# Designing a minibinder for a Campylobacterales WGR domain

A phenylalanine sits in a loop at one end of this binding site, beside strands that mix hydrophobic side chains with charged ones. It belongs to the target, a WGR domain-containing protein from Campylobacterales, whose sequence here may cover just one domain.

Target sequence: MKTTLKRTVNGKERYYVLELIGNLFNEYLVIRTYGAYTNSKPTRVISEMYPTLIKAKEAMETILHEKQKRGYAYAQQ

The starting design is a helical minibinder of 91 residues: DSKKEVKEFLRFLEKVINILEKELKSGKNSEKEVLNLIKLARRLIRKGKDIIRKLGLAPEFDKVIKTLDSKVKKYLSIFEKKFLKDIAENQ

A model of the two together, with the target as the first chain:
């Protein structure tokens, strides 16, 4: 599951990418990658492990809600 | 099928290792964040080696998992040099 958000700040477009991946041991990693489209590298990459899919999805929803409050919108539908 | 599951697990592990590389290069993550990711990568290597052996898939995957293990050992060495130096400077 991968979702890209975009926001324009002071005329510069920024991205916020959320990715959820799991493994056969039922471990779930939520990956956050963000930066400006004008830069070749992201500002930061953050990851966190969750013990269940439900907890990982709840974390994803919380982050999406918080970023949308800050003016991020979906880049792809 | 067992081969598909192992391939997907190895992709998961590669993703973790790639994030670790980026965190080390950027220098923007805390010592604790980087150490936790190293510990995760090492645990996943052990689990991967075990499942590959138990499923009899060593001929197909042993070289790949060993290559990933070498990357994790390399990044652990880089981490130790970076943060041991910082600790010494702060004493």
């Amino acid at each position: 599951m991968k979702t890209t958000l975009k926001r324009t700040v002071n005329g510069k477009e920024r991205y916020y990418v959320l990715e959820l991946i799991g493994n056969l041991f039922n471990e779930y990693l939520v990956i956050r990658t963000y930066g400006a489209y004008t830069n070749s590298k992201p500002t930061r990459v953050i990851s966190e492990m969750y013990p269940t899919l439900i907890k990982a999805k709840e974390a994803m929803e919380t982050i999406l809600h918080e970023k949308q409050k800050r003016g991020y919108a979906y880049a792809q539908q | 099928d067992s081969k598909k599951e192992v391939k997907e697990f190895l992709r998961f592990l590669e993703k973790v290792i790639n994030i670790l590389e980026k965190e080390l290069k950027s220098g923007k993550n805390s010592e604790k964040e980087v150490l936790n990711l190293i510990k995760l990568a090492r645990r996943l290597i052990r689990k991967g080696k075990d499942i590959i052996r138990k499923l009899g898939l060593a001929p197909e995957f042993d070289k790949v998992i060993k290559t990933l293990d070498s990357k994790v050992k390399k990044y652990l060495s880089i981490f130790e040099k970076k943060f041991l130096k910082d600790i010494a400077e702060n004493q």

None of these binders has been made or assayed, so every structure and outcome is a prediction. Each round applies script-chosen edits to the working design, the best binder so far, and is judged against it. Edits always refer to the binder.

## The strand surface and its borders

What does I19M+E23H+E33Q do to the starting design? The modelled interface deteriorates sharply. Beforehand, I19 on the binder's first helix rests against target I31, V45 and S47, binder E23 grazes that patch, and E33 on the second helix forms a salt bridge with target R44. Glutamine removes that charge, but the variant cannot be placed reliably, so the cause stays open.

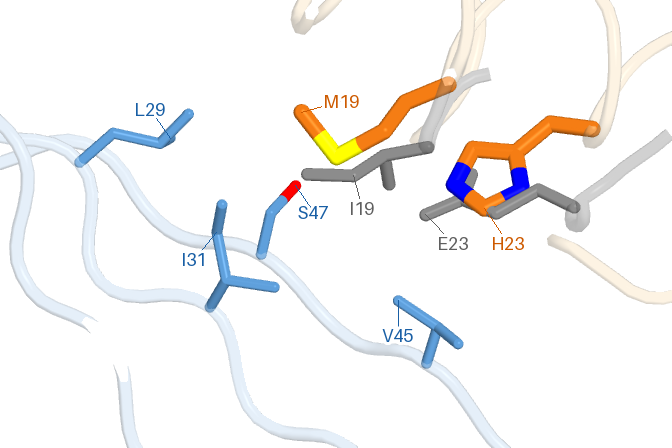
I19M+E23H near target L29, I31, V45 and S47, with old side chains gray, new ones orange and target residues blue. In every panel, a dashed line is a polar contact in that particular model; a bond that most other predictions lack is treated as absent in the text.

How does E5I+N29S+L37V fare? It makes the modelled interface deteriorate. Binder I5 gains a hydrophobic contact with target L24, S29 loses a faint touch on target R44, and V37 still only skims target S47. Meanwhile binder F9 leaves target N23 and binder K47 leaves target F25, the loop phenylalanine, losses that may outweigh the gain.

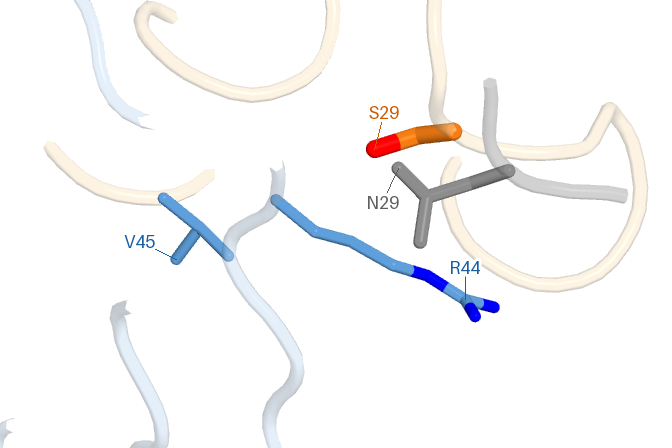
N29S beside target R44 and V45.

What follows from F9L+I19E+R43Y? A steep deterioration of the modelled interface, with no dependable pose. The edits remove the binder's ring against target N23, L24 and F25, and its salt bridge from R43 to target E27. Glutamate at 19 would also face hydrophobic side chains, where burying a charge is probably costly.

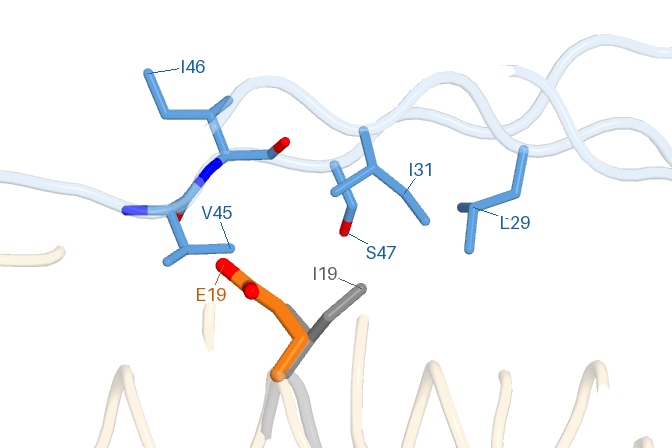
I19E overlaid on the earlier pose, with target L29, I31, V45 and S47.

Where does I19W+K28M+L40F lead? The modelled interface deteriorates greatly, and the binder's placement becomes uncertain. Binder K28 only brushes target T43 and R44, whereas I19 lies on the strands and L40 on target M49. Large rings may not fit those packed positions.

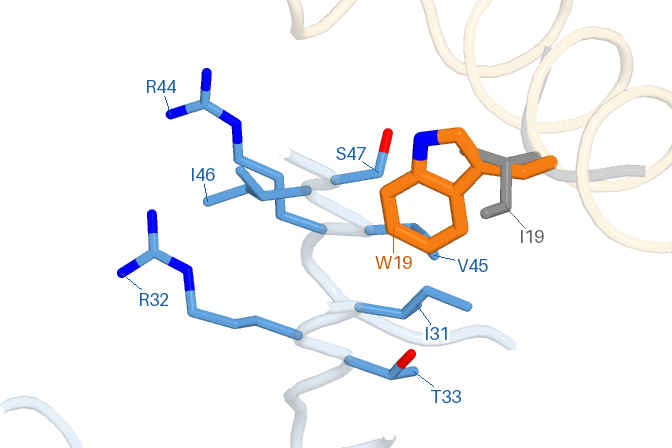
I19W overlaid on the earlier pose, with target I31, V45 and S47.

What about F9I+K28I+K47L? Here the modelled interface deteriorates severely, leaving no trustworthy pose. Binder F9 and K47 both lean on target F25, and K47 also pairs with target E27. Leucine can mimic lysine's hydrocarbon stem but not its charged tip, which may be part of the cost.

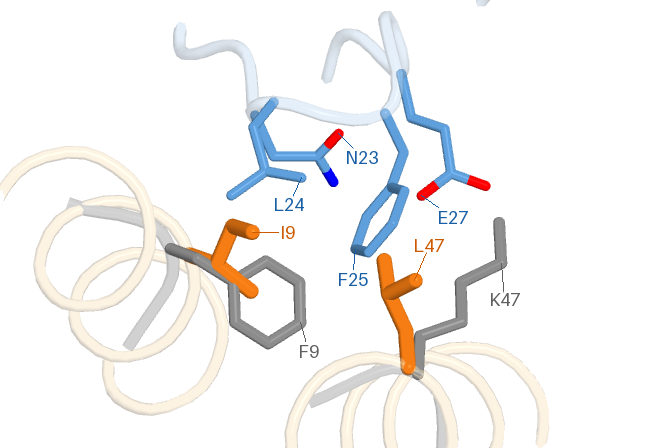
F9I+K47L overlaid on the earlier pose, with target N23, L24, F25 and E27.

## Along the first helix and into the loop

What is the effect of K15R+E23Q+K28G? The modelled interface improves, and all these edits enter the working design. Binder R15 keeps the salt bridge to target E19 and the contact with target I21, though not I31. Where E23 hardly reaches target V45, Q23 packs against it and hydrogen-bonds to its backbone. That is a plausible source of the gain, since an amide can donate a hydrogen bond and carries no charge to bury, but no edit is tested alone. Binder F12 loses contact with target M49, as does binder I51 with target F25.

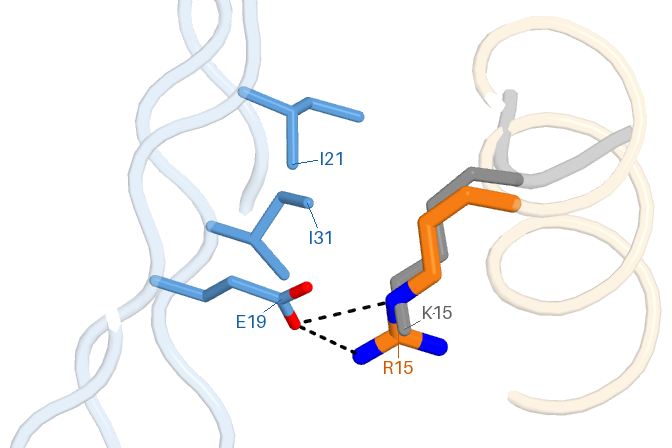
K15R with target E19, I21 and I31.

How does F12W+K22F+L44E compare? The modelled interface deteriorates markedly, despite added contacts. Binder W12 keeps most of F12's packing, reaches target M49 and hydrogen-bonds to the backbone of target I21. Binder F22 covers target P42, R44 and V45, where lysine only grazes V45. Binder E44 hydrogen-bonds to target N23 but, unlike leucine, puts a negative charge beside target E27. That repulsion may outweigh the additions.

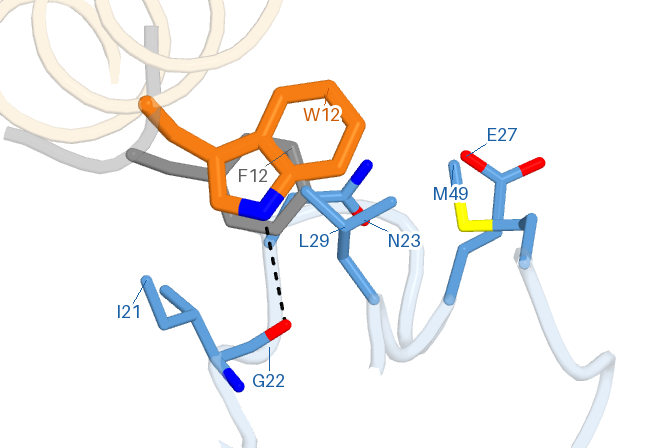
F12W among target I21, G22, N23, L29 and M49.

What comes of K25E+G27S+I65L? This round improves the modelled interface, and its edits are carried forward. Binder E25 settles against target K41, which the like-charged lysine scarcely meets. S27 lightly touches target T43, while position 65 on the third helix still has no lasting contact. Nearby, binder S26 hydrogen-bonds to the backbone of target P42, binder G28 pairs backbone to backbone with target T43, and binder N29 rests on target R44. The benefit may come from a better-seated loop.

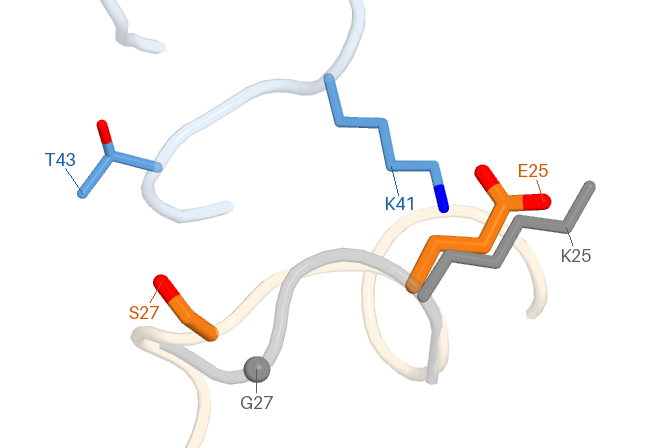
K25E+G27S with target K41 and T43.

What happens with F9H+R15K+G28K? The modelled interface deteriorates substantially. Binder K15 keeps arginine's contacts, and K28 retains the backbone bond while adding packing on target T43 and R44. H9, however, keeps only a faint touch on target F25. Although binder E5 and E8 now reach target L24, the bond from S26 to target P42 and the bridge from K47 to target E27 disappear. The smaller, more polar ring is one likely contributor.

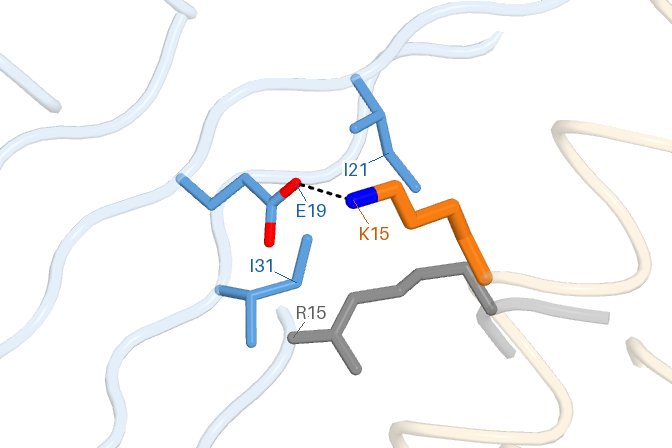
R15K with target E19, I21 and I31.

And with F9E+E33D+D86E? The modelled interface deteriorates, though less drastically. Binder D33 preserves the salt bridge to target R44, and position 86 stays out of steady contact. E9 hydrogen-bonds to target N23 and still meets target F25, but it gives up target L24 and approaches the like-charged target E27, making it the likeliest cause.

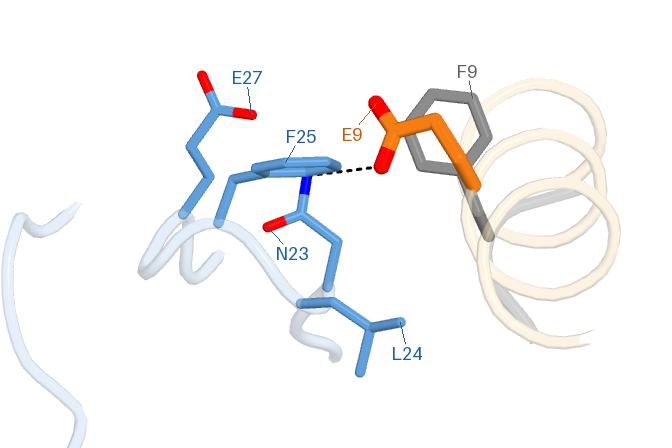
F9E beside target N23, L24, F25 and E27.

## The charged flanks of the site

What does L13I+K22L+R43E bring? A large deterioration in the modelled interface, with no settled pose. Binder L13 and K22 have little or no contact to lose. R43 pairs with target E27, so reversing its charge probably turns attraction into repulsion.

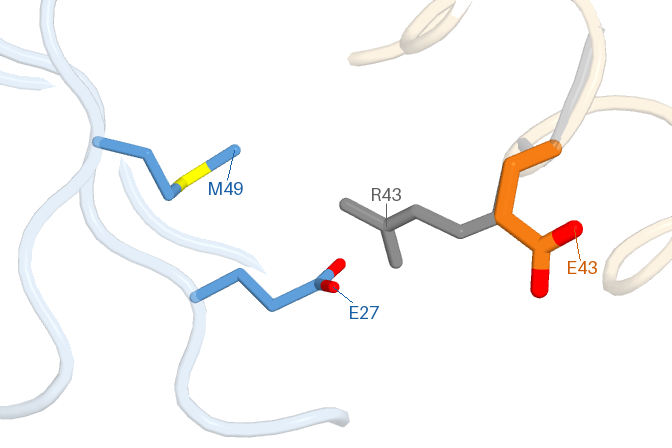
R43E overlaid on the earlier pose, with target E27 and M49.

How does the working design respond to E25D+S26N+K47R? Its modelled interface deteriorates sharply. Binder D25 gains a salt bridge and a backbone hydrogen bond with target K41, and R47 keeps lysine's contacts. Yet N26 loses serine's bond to the backbone of target P42, and binder Q23 stops packing against target V45. The loop's exact fit may matter more than an added charge pair.

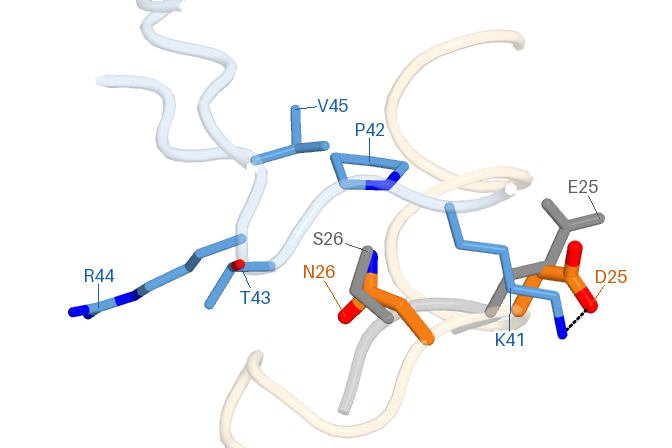
S26N+E25D along target K41, P42, T43, R44 and V45.

What results from I19V+L40I+R43E? The modelled interface deteriorates heavily, and no reliable pose emerges. Beta-branched valine shortens the binder's reach toward target I31 and V45, and isoleucine reshapes the side chain facing target M49. The recurring charge reversal opposite target E27 is suspect, though still not isolated.

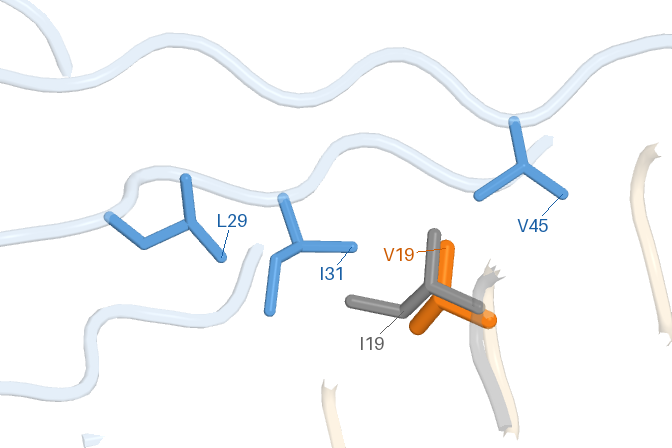
I19V overlaid on the earlier pose, with target L29, I31 and V45.

Where does Q23F+S27Y+E33W leave the modelled interface? It deteriorates greatly, with the binder's position unresolved. Phenylalanine cannot reproduce Q23's side-chain bond to the backbone of target V45, nor tryptophan E33's bridge to target R44. Tyrosine may also crowd the loop near target T43.

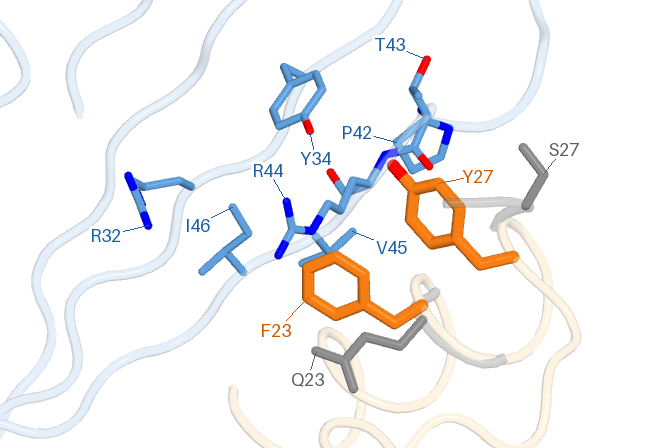
S27Y+Q23F overlaid on the earlier pose, with target Y34, P42, T43, R44 and V45.

What does E25R+G28R+R43L do? The modelled interface deteriorates steeply, and the pose is too uncertain to read. Binder R25 would bring positive charge toward target K41, R28 replaces the glycine bonded to target T43, and L43 cannot pair with target E27. Charge matching probably suffers on both flanks.

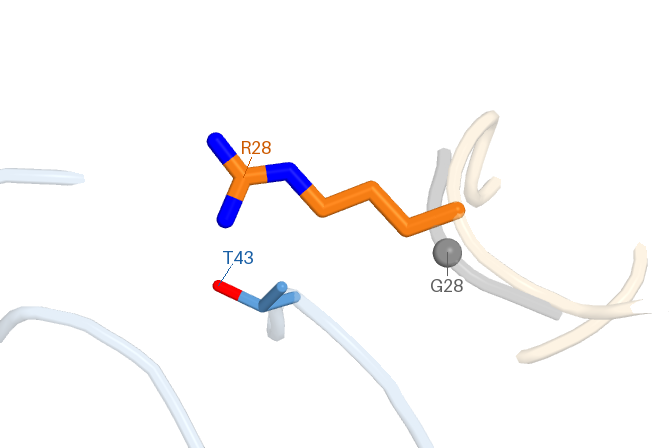
G28R overlaid on the earlier pose, with target T43.

How about S26K+G28E+K47M? Deterioration of the modelled interface is severe, with no credible placement. The binder loses the serine bonded to target P42, the glycine facing target T43 and the lysine charge paired with target E27. Any of these could contribute.

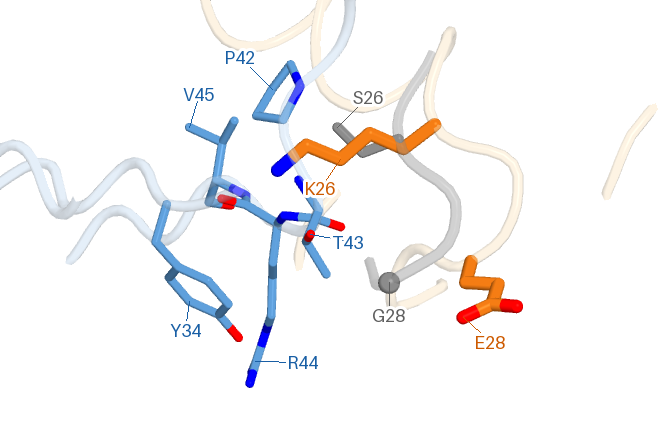
S26K+G28E overlaid on the earlier pose, with target P42, T43 and R44.

## The helix faces around target E27

What is the outcome of V16G+K22R+R43I? The modelled interface deteriorates by a wide margin and has no dependable geometry. Binder V16 and K22 only skim target L29 and V45, respectively. Glycine may nonetheless destabilize the first helix, while isoleucine at 43 cannot bridge to target E27.

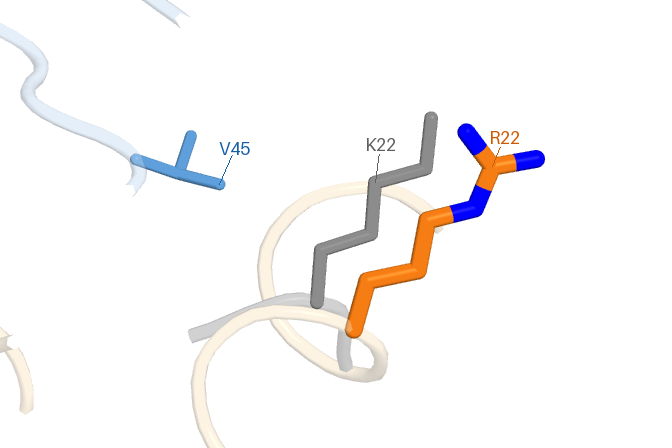
K22R overlaid on the earlier pose, with target V45.

How does G28A+R43K+I51D turn out? The modelled interface deteriorates drastically, without a clear pose. Lysine keeps the charge facing target E27 but has less reach than arginine. Aspartate replaces binder I51, which is again resting on target F25 in the working design, and alanine may restrict the loop near target T43. Their effects cannot be separated.

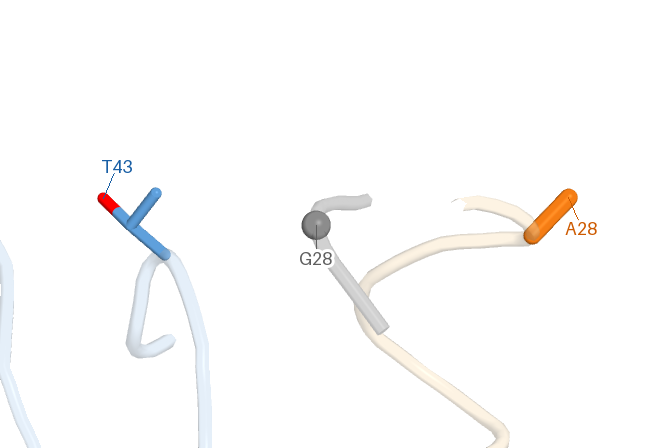
G28A overlaid on the earlier pose, with target T43.

What changes with F12N+E33Y+K47L? The modelled interface deteriorates strongly, and the binder cannot be positioned with confidence. Small, polar asparagine is unlikely to replace F12's coverage of target I21, G22, N23 and L29. The other edits remove charges paired with target R44 and E27.

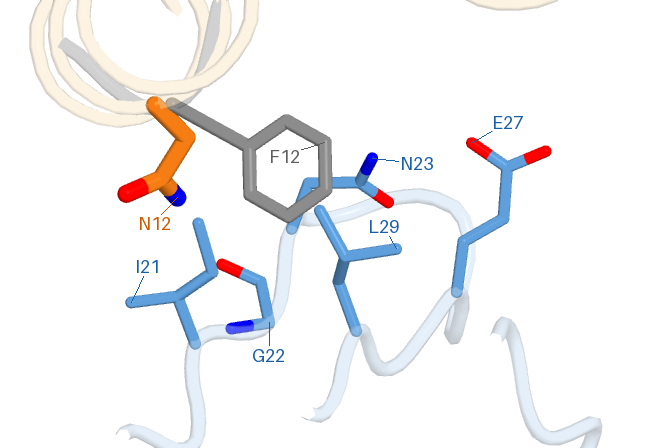
F12N overlaid on the earlier pose, with target I21, G22, N23 and L29.

## The whole interface

The best design carries K15R+E23Q+K28G and K25E+G27S+I65L, and its modelled interface is confidently predicted and greatly improved over the start.

Final sequence: DSKKEVKEFLRFLERVINILEKQLESSGNSEKEVLNLIKLARRLIRKGKDIIRKLGLAPEFDKVLKTLDSKVKKYLSIFEKKFLKDIAENQ

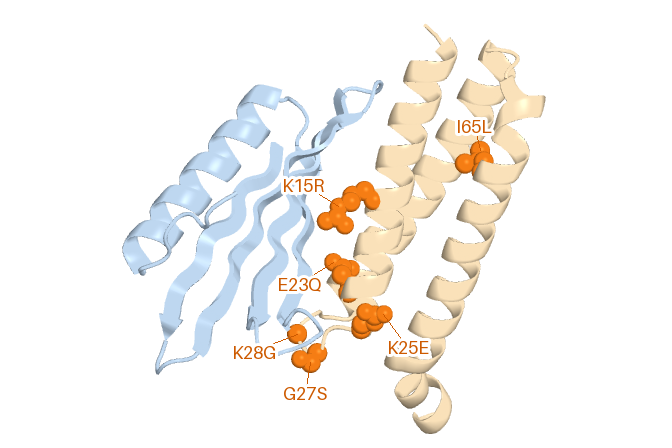
The final complex, with the target pale blue, the binder pale orange and side chains that differ from the start as orange spheres.

The predictions favor a binder with phenylalanines at 9 and 12, covering the target's F25 loop and the adjoining strands. Aliphatic side chains complete that surface: I19 against target I31 and V45, L40 against target M49, and I51 against target F25. Around it they favor complementary charges, with R15 facing target E19, R43 and K47 facing target E27, E33 facing target R44, and E25 beside target K41. Along the target backbone from P42 to V45, they favor hydrogen bonds from binder Q23 and a loop of small residues that includes S26, G28 and N29.

Because the edits come in groups, these individual preferences remain inferences. The predictions argue against acidic side chains near target E27, removal of the flanking salt bridges, and smaller or more polar replacements for the phenylalanines. They also caution against adding bulk merely to gain contacts, since new contacts can accompany a much poorer modelled interface.